Scientist: The target is a (2Fe-2S) ferredoxin domain-containing protein from Clostridia.

Target sequence: MFVEVCIGSACHIKGAPQIVQAFEEAIKDNRLEDEIVLTGCFCSGRCSKVGVTVKVGDKVYTGITPEGFDRFWKENILKALKAEDSGIKQAPSA

Starting nanobody, numbered sequentially along the chain: QVQLVESGGGSVQAGGSLRLSCAASGSTSSIKGMGWFRQAPGKEREGVAALTSTGIFLYYADSVKGRFTVSLDNAKNTVYLQMNSLKPEDTALYYCAAALSFYFGYLDEAEYDYWGQGTQVTVSA

Co-folded model of the target and the binder:
Amino acid sequence: MFVEVCIGSACHIKGAPQIVQAFEEAIKDNRLEDEIVLTGCFCSGRCSKVGVTVKVGDKVYTGITPEGFDRFWKENILKALKAEDSGIKQAPSA
Amino acid sequence: QVQLVESGGGSVQAGGSLRLSCAASGSTSSIKGMGWFRQAPGKEREGVAALTSTGIFLYYADSVKGRFTVSLDNAKNTVYLQMNSLKPEDTALYYCAAALSFYFGYLDEAEYDYWGQGTQVTVSA
Repeated sequence: MFVEVCIGSACHIKGAPQIVQAFEEAIKDNRLEDEIVLTGCFCSGRCSKVGVTVKVGDKVYTGITPEGFDRFWKENILKALKAEDSGIKQAPSA
Repeated sequence: QVQLVESGGGSVQAGGSLRLSCAASGSTSSIKGMGWFRQAPGKEREGVAALTSTGIFLYYADSVKGRFTVSLDNAKNTVYLQMNSLKPEDTALYYCAAALSFYFGYLDEAEYDYWGQGTQVTVSA
């Protein structure tokens, strides 16, 4: 799973360093270093007034804040990875 | 209080590969990030790749994406730069650098506190 945090100047001011740190802690705490590739990108023109832009594969999420990180992580990262790992929720008919 | 020693430089033909190593010693627990920089003759030194001390966040200059890989071996306090598909434009003196605080100027040399002496990489056409 590729996770890209916008590190452009606008996103830096909106909390990108804090979002990167939160991702690092979450990846380490869940032992997902081999499952997630964490890097930076420049997402011009896709900025909200509040929060950081994060790409998860091909999906783009805007407005990610340190306060909202835990919910974002559980709903969009952790749940998706756990469903894939279980295999049962990934029926071959899709 | 941090010493950095690069190794692995040399001469190679275009399309070849080299692996650089940077061994850190001294007060290494204080390091928050590490990076690789390069300087070609007559040019300014530029950032190539960086990583946080966790080894989890990785960042690359556009010119090396898909060709270079940075990695960390915490047990040896050593950072590696795997350089594949080398081009003559990659010819430069390569420096390892370490930062005691890391505020996402990943390829900004002003963010780095300690520097190695450099190792030469020469890529022939």

Colleague: All structures and outcomes here are a structural model's predictions, plausible but not checked by measurement.

Scientist: The first design combines T52F and Y106R. In the binder, Thr52 of CDR2 hydrogen-bonds to the target's Glu24, and Tyr106 of CDR3 rests against target Ile7. What happens?

Colleague: Computed binding goes down sharply, and no reliable pose emerges. Phenylalanine lacks threonine's hydroxyl, and arginine brings charge to a hydrophobic contact, so either could be responsible.

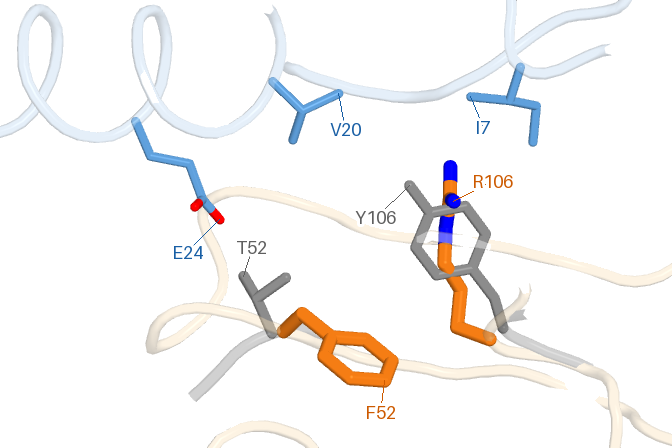
T52F and Y106R laid onto the starting pose near Ile7, Val20 and Glu24, with old side chains gray, new ones orange and target residues blue. Only one of the repeated predictions is pictured each time, with dashes for its possible hydrogen bonds; only those that persist from model to model count as bonds in the text.

Scientist: What about T52V with Y59F? Thr52 bonds to Glu24, while binder Tyr59, also in CDR2, touches the target's Ile7 and Gly40.

Colleague: Predicted binding is reduced, and the pose is uncertain. Each edit removes a hydroxyl while roughly keeping the shape. Losing the bond to Glu24 is a plausible cause, but the edits aren't tested separately.

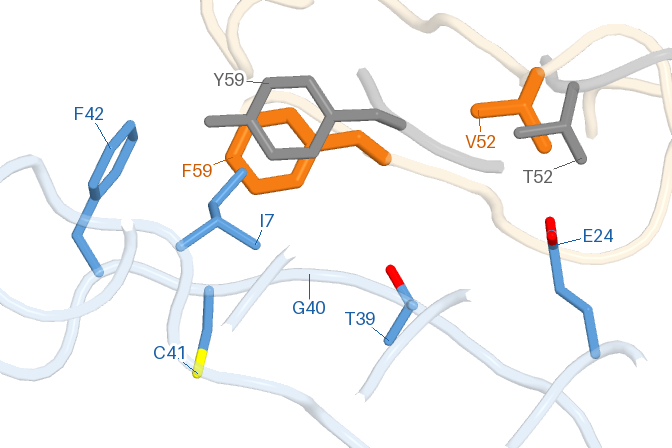
T52V and Y59F with target Ile7, Glu24, Gly40 and Phe42.

Scientist: Next come Y59I and F104W. Tyr59 meets Ile7 and Gly40, and binder Phe104 in CDR3 meets the target's His12, Pro17 and Val20.

Colleague: This design is predicted to bind more tightly and becomes the current lead. Ile59 touches Ile7 and target Phe42, while Trp104 lies against target Ser9 and His12. Binder Leu107 also reaches Phe42, and binder Leu58 trades a hydrogen bond to target Thr39 for a backbone bond to Gly40. Better hydrophobic packing and strand pairing may explain the gain, though neither edit can be credited alone.

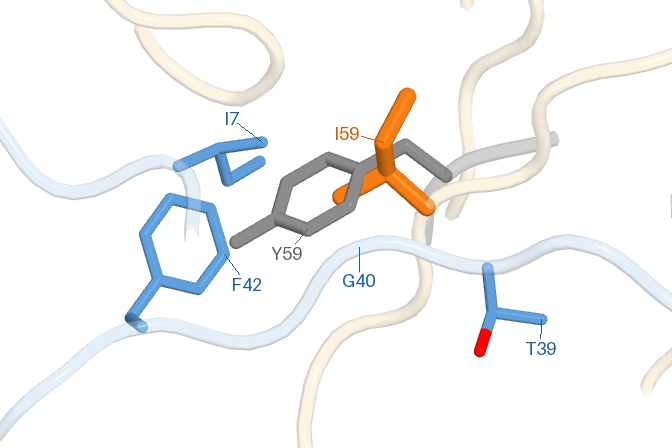
Y59I with target Ile7, Thr39, Gly40 and Phe42.

Scientist: With both edits kept, what does F57I do? The binder's Phe57, in CDR2, contacts target Ile7, Val20, Glu24, Leu38, Thr39 and Gly40.

Colleague: Computed binding goes down steeply, with no dependable pose. Phe57 sits between a target helix and strand, and isoleucine, although hydrophobic, is probably too small and differently shaped to fill that space.

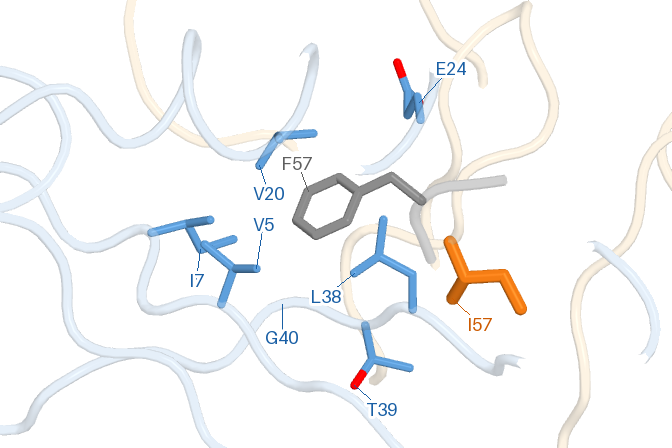
F57I laid onto the lead's pose near target Ile7, Val20 and Leu38.

Scientist: And F57K, putting lysine where the ring meets Val20, Leu38 and Glu24?

Colleague: It is predicted to bind far more weakly, and the model cannot place it reliably. Lysine could in principle pair with Glu24, but it probably loses the ring's packing and brings charge into largely nonpolar surroundings.

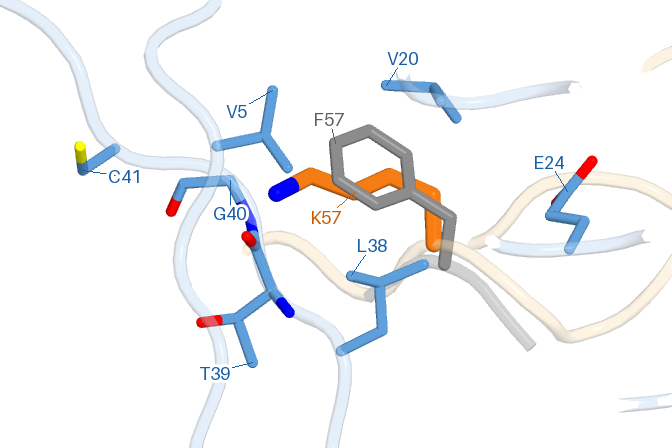
F57K laid onto the lead's pose near target Val20, Glu24 and Leu38.

Scientist: How does W104Y fare? The binder's Trp104 lies against Ser9 and His12.

Colleague: Predicted binding is improved, so Tyr104 joins the current lead. It keeps the His12 contact and gives up Ser9. A smaller ring may fit more comfortably beside the histidine, but the contacts alone don't explain the gain.

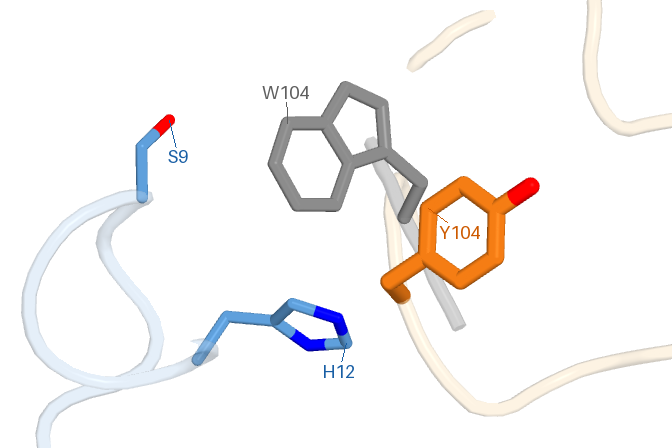
W104Y with target Ser9 and His12.

Scientist: Now F57L, replacing the ring that lies between Val20 on the helix and Leu38 on the strand?

Colleague: Predicted binding is greatly reduced, with no trustworthy pose. Leucine is a common substitute for phenylalanine, so hydrophobicity alone seems insufficient here. The broad, flat shape probably matters.

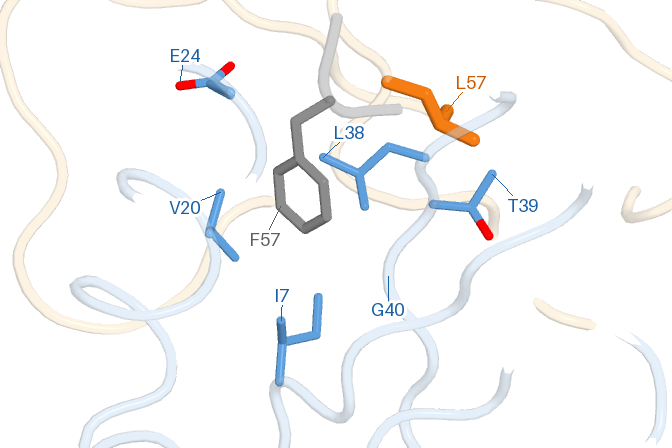
F57L laid onto the lead's pose near target Val20, Leu38 and Gly40.

Scientist: Suppose I56L accompanies F57K. Binder Ile56 touches the target's Glu24, Ile27, Glu33 and Leu38, next to Phe57's site.

Colleague: Again computed binding goes down a long way, and the pose is unresolved. F57K did that by itself in an earlier background, so this says little about leucine at 56.

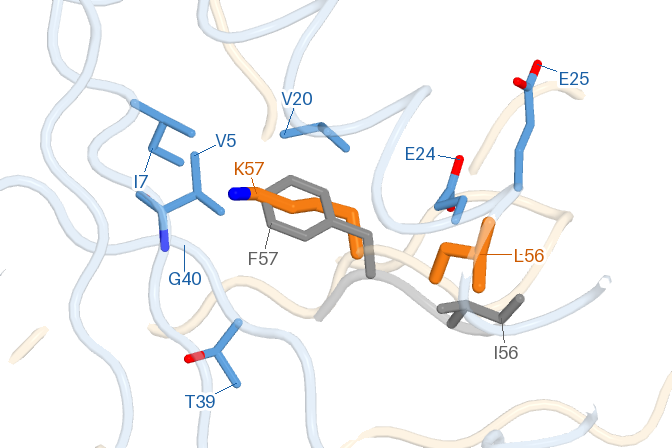
I56L and F57K laid onto the lead's pose near target Ile7, Val20 and Glu24.

Scientist: What of F57S, a small polar residue in place of the ring against Ile7, Val20 and Leu38?

Colleague: The design is predicted to bind much more weakly and has no convincing pose. Serine would likely leave those nonpolar side chains without a packing partner.

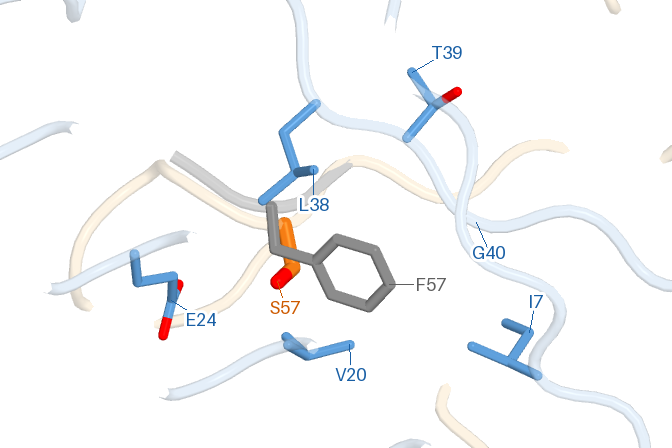
F57S laid onto the lead's pose near target Ile7, Val20 and Leu38.

Scientist: Then there is L58N. The backbone of binder Leu58, in CDR2, hydrogen-bonds to the backbone of target Leu38 and Gly40.

Colleague: Predicted binding is essentially unchanged, and the current lead keeps leucine. Asn58 makes the same backbone bonds. Elsewhere Ile59 picks up Gly40 and Tyr106 picks up Val20, while Phe57 loses Glu24. Strand pairing uses main-chain atoms, which probably explains why such a different side chain is tolerated.

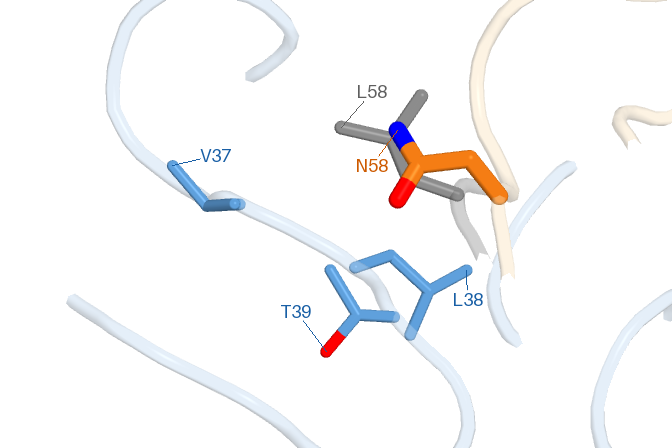
L58N with target Val37, Leu38 and Thr39.

Scientist: How about F57A with L107F? Phe57 sits between helix and strand, and Leu107 in CDR3 touches the target's Phe42.

Colleague: There is no reliable pose, and predicted binding is heavily reduced. Given the other edits at 57, cutting the ring down to a methyl group is the likely cause. The effect of Phe107 remains unknown.

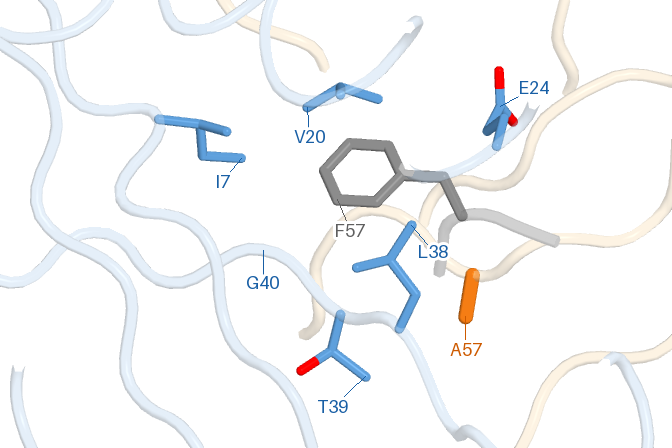
F57A laid onto the lead's pose near target Ile7, Val20 and Leu38.

Scientist: Another design pairs F57Y with Y104R. Phe57 contacts Val20, Leu38 and their neighbours, and Tyr104 contacts His12.

Colleague: Computed binding goes down markedly, leaving the pose in doubt. Tyrosine keeps the ring at 57, but its hydroxyl may not fit, and arginine removes the aromatic partner of His12. Either or both could matter.

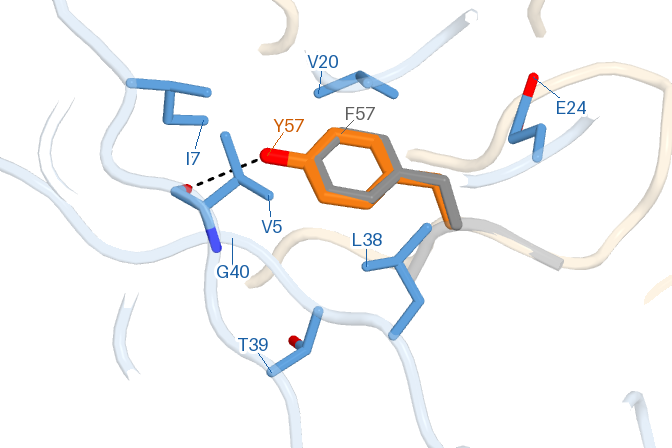
F57Y with target Ile7, Val20, Glu24 and Leu38.

Scientist: What does L58P do, where the binder's backbone pairs with Leu38 and Gly40?

Colleague: It is predicted to bind far more weakly, with no credible pose. Proline has no backbone NH to donate and restricts the chain's shape, so it probably disrupts the strand pairing that asparagine preserves.

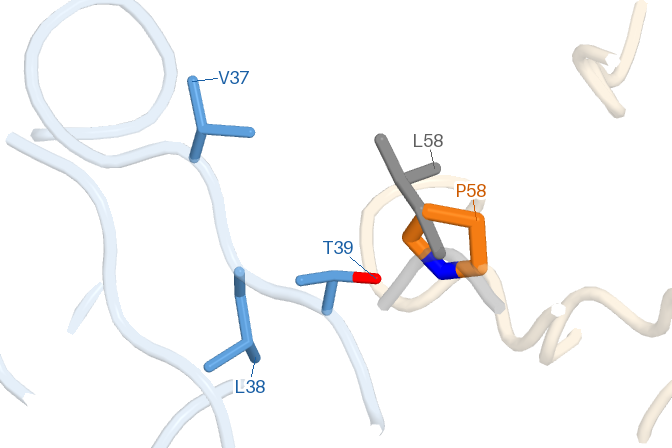
L58P with target Val37, Leu38 and Thr39.

Scientist: And T54Y with I56W? Binder Thr54 in CDR2 hydrogen-bonds to Glu24, and Ile56 nestles against Glu24, Ile27, Glu33 and Leu38.

Colleague: Predicted binding is reduced by a wide margin, and the model settles on no clear pose. Such large rings may crowd the target's helix, and tyrosine's hydroxyl probably sits too far out to replace threonine's. Their separate effects are unknown.

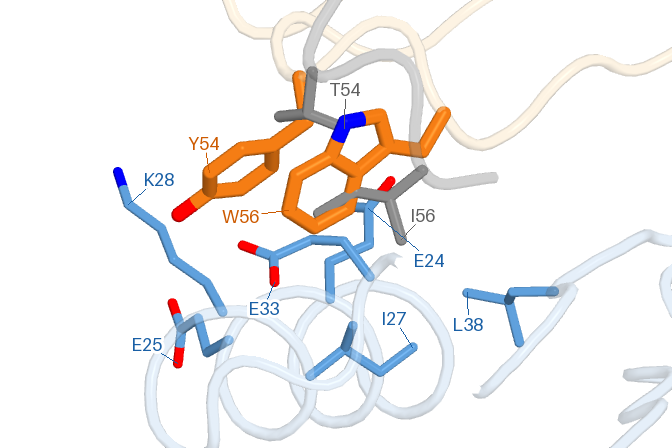
T54Y and I56W with target Glu24, Ile27, Glu33 and Leu38.

Scientist: What happens with L58F? Leu58 meets Leu38 and Gly40 through its backbone.

Colleague: Computed binding goes up, and Phe58 enters the current lead. It keeps those bonds, packs against target Val37 and Thr39, and adds a backbone hydrogen bond to Thr39. The pose shifts: Ile59 gains Gly40, Tyr106 gains Pro17 and Val20, and Phe57 loses Glu24. Several of those changes also appear with Asn58, so the ring's packing on the strand is a likelier source of the gain.

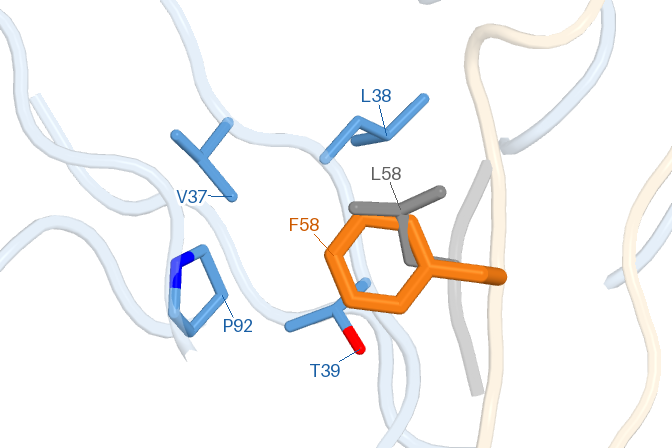
L58F with target Val37, Leu38, Thr39 and Pro92.

Scientist: On that background, what about Y104L? Tyr104 rests against His12.

Colleague: The design is predicted to bind much more weakly. Leu104 still touches His12, but Tyr106 loses Pro17 and Val20. An aromatic ring at 104 may suit the histidine better and help hold the rest of CDR3 against the helix.

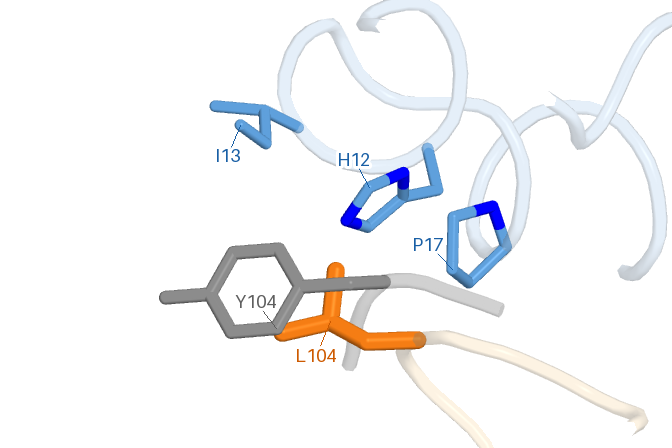
Y104L with target His12, Ile13 and Pro17.

Scientist: And F102L? The binder's Phe102, in CDR3, lies against target Pro17.

Colleague: Predicted binding is reduced, so Phe102 stays. Leu102 only grazes Pro17, and Tyr106 loses that contact too. Aromatic faces pack well on proline rings, and leucine probably offers too little surface.

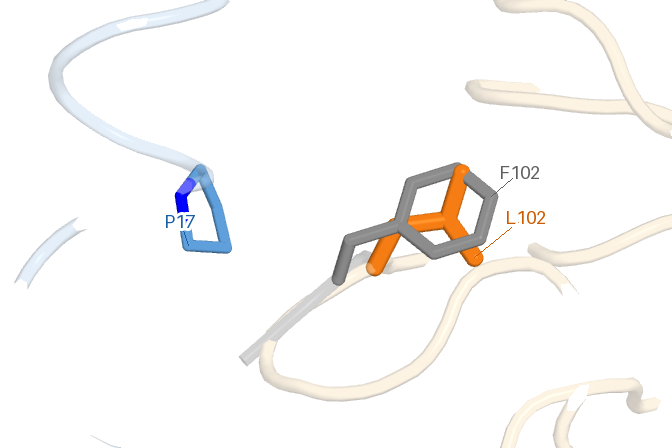
F102L with target Pro17.

Scientist: Which design is best overall?

Colleague: The one carrying L58F, Y59I and F104Y relative to the start. Its predicted binding is greatly improved, although the modelled interface is only moderately confident.

Final sequence: QVQLVESGGGSVQAGGSLRLSCAASGSTSSIKGMGWFRQAPGKEREGVAALTSTGIFFIYADSVKGRFTVSLDNAKNTVYLQMNSLKPEDTALYYCAAALSFYYGYLDEAEYDYWGQGTQVTVSA

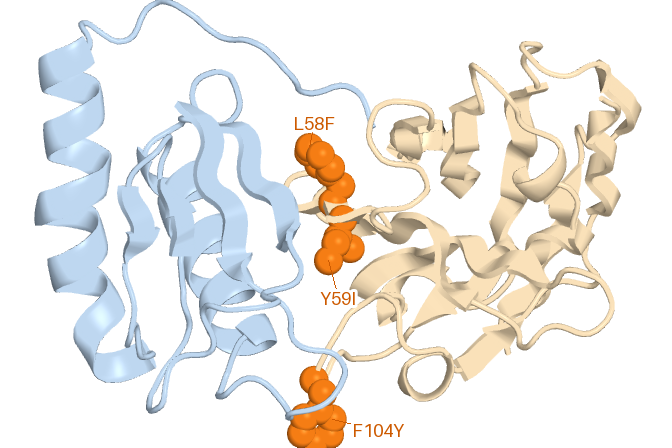
The final complex, with the target pale blue, the binder pale orange and side chains that differ from the start as orange spheres.

Scientist: So what does this target want from a binder?

Colleague: The predictions favor a CDR2 that pairs with the target's strand at Leu38 and Gly40, with Phe57 between that strand and the helix at Val20. No tested replacement matches Phe57. Position 58 seems to need a backbone that can pair, and does best with phenylalanine over Val37 and Thr39. Beside Ile7 and Phe42, they favor hydrophobic Ile59 and Leu107, and near Glu24 the small hydroxyl side chains of Thr52 and Thr54 alongside Ile56, although these positions are only tested in combinations.

In CDR3 they favor aromatic rings: Phe102 on Pro17, Tyr104 on His12 and, less certainly, Tyr106 across Ile7, Pro17 and Val20. They argue against aliphatic, small or charged residues at 57, proline at 58 and leucine at 102 or 104, and more tentatively against bulky rings around Glu24.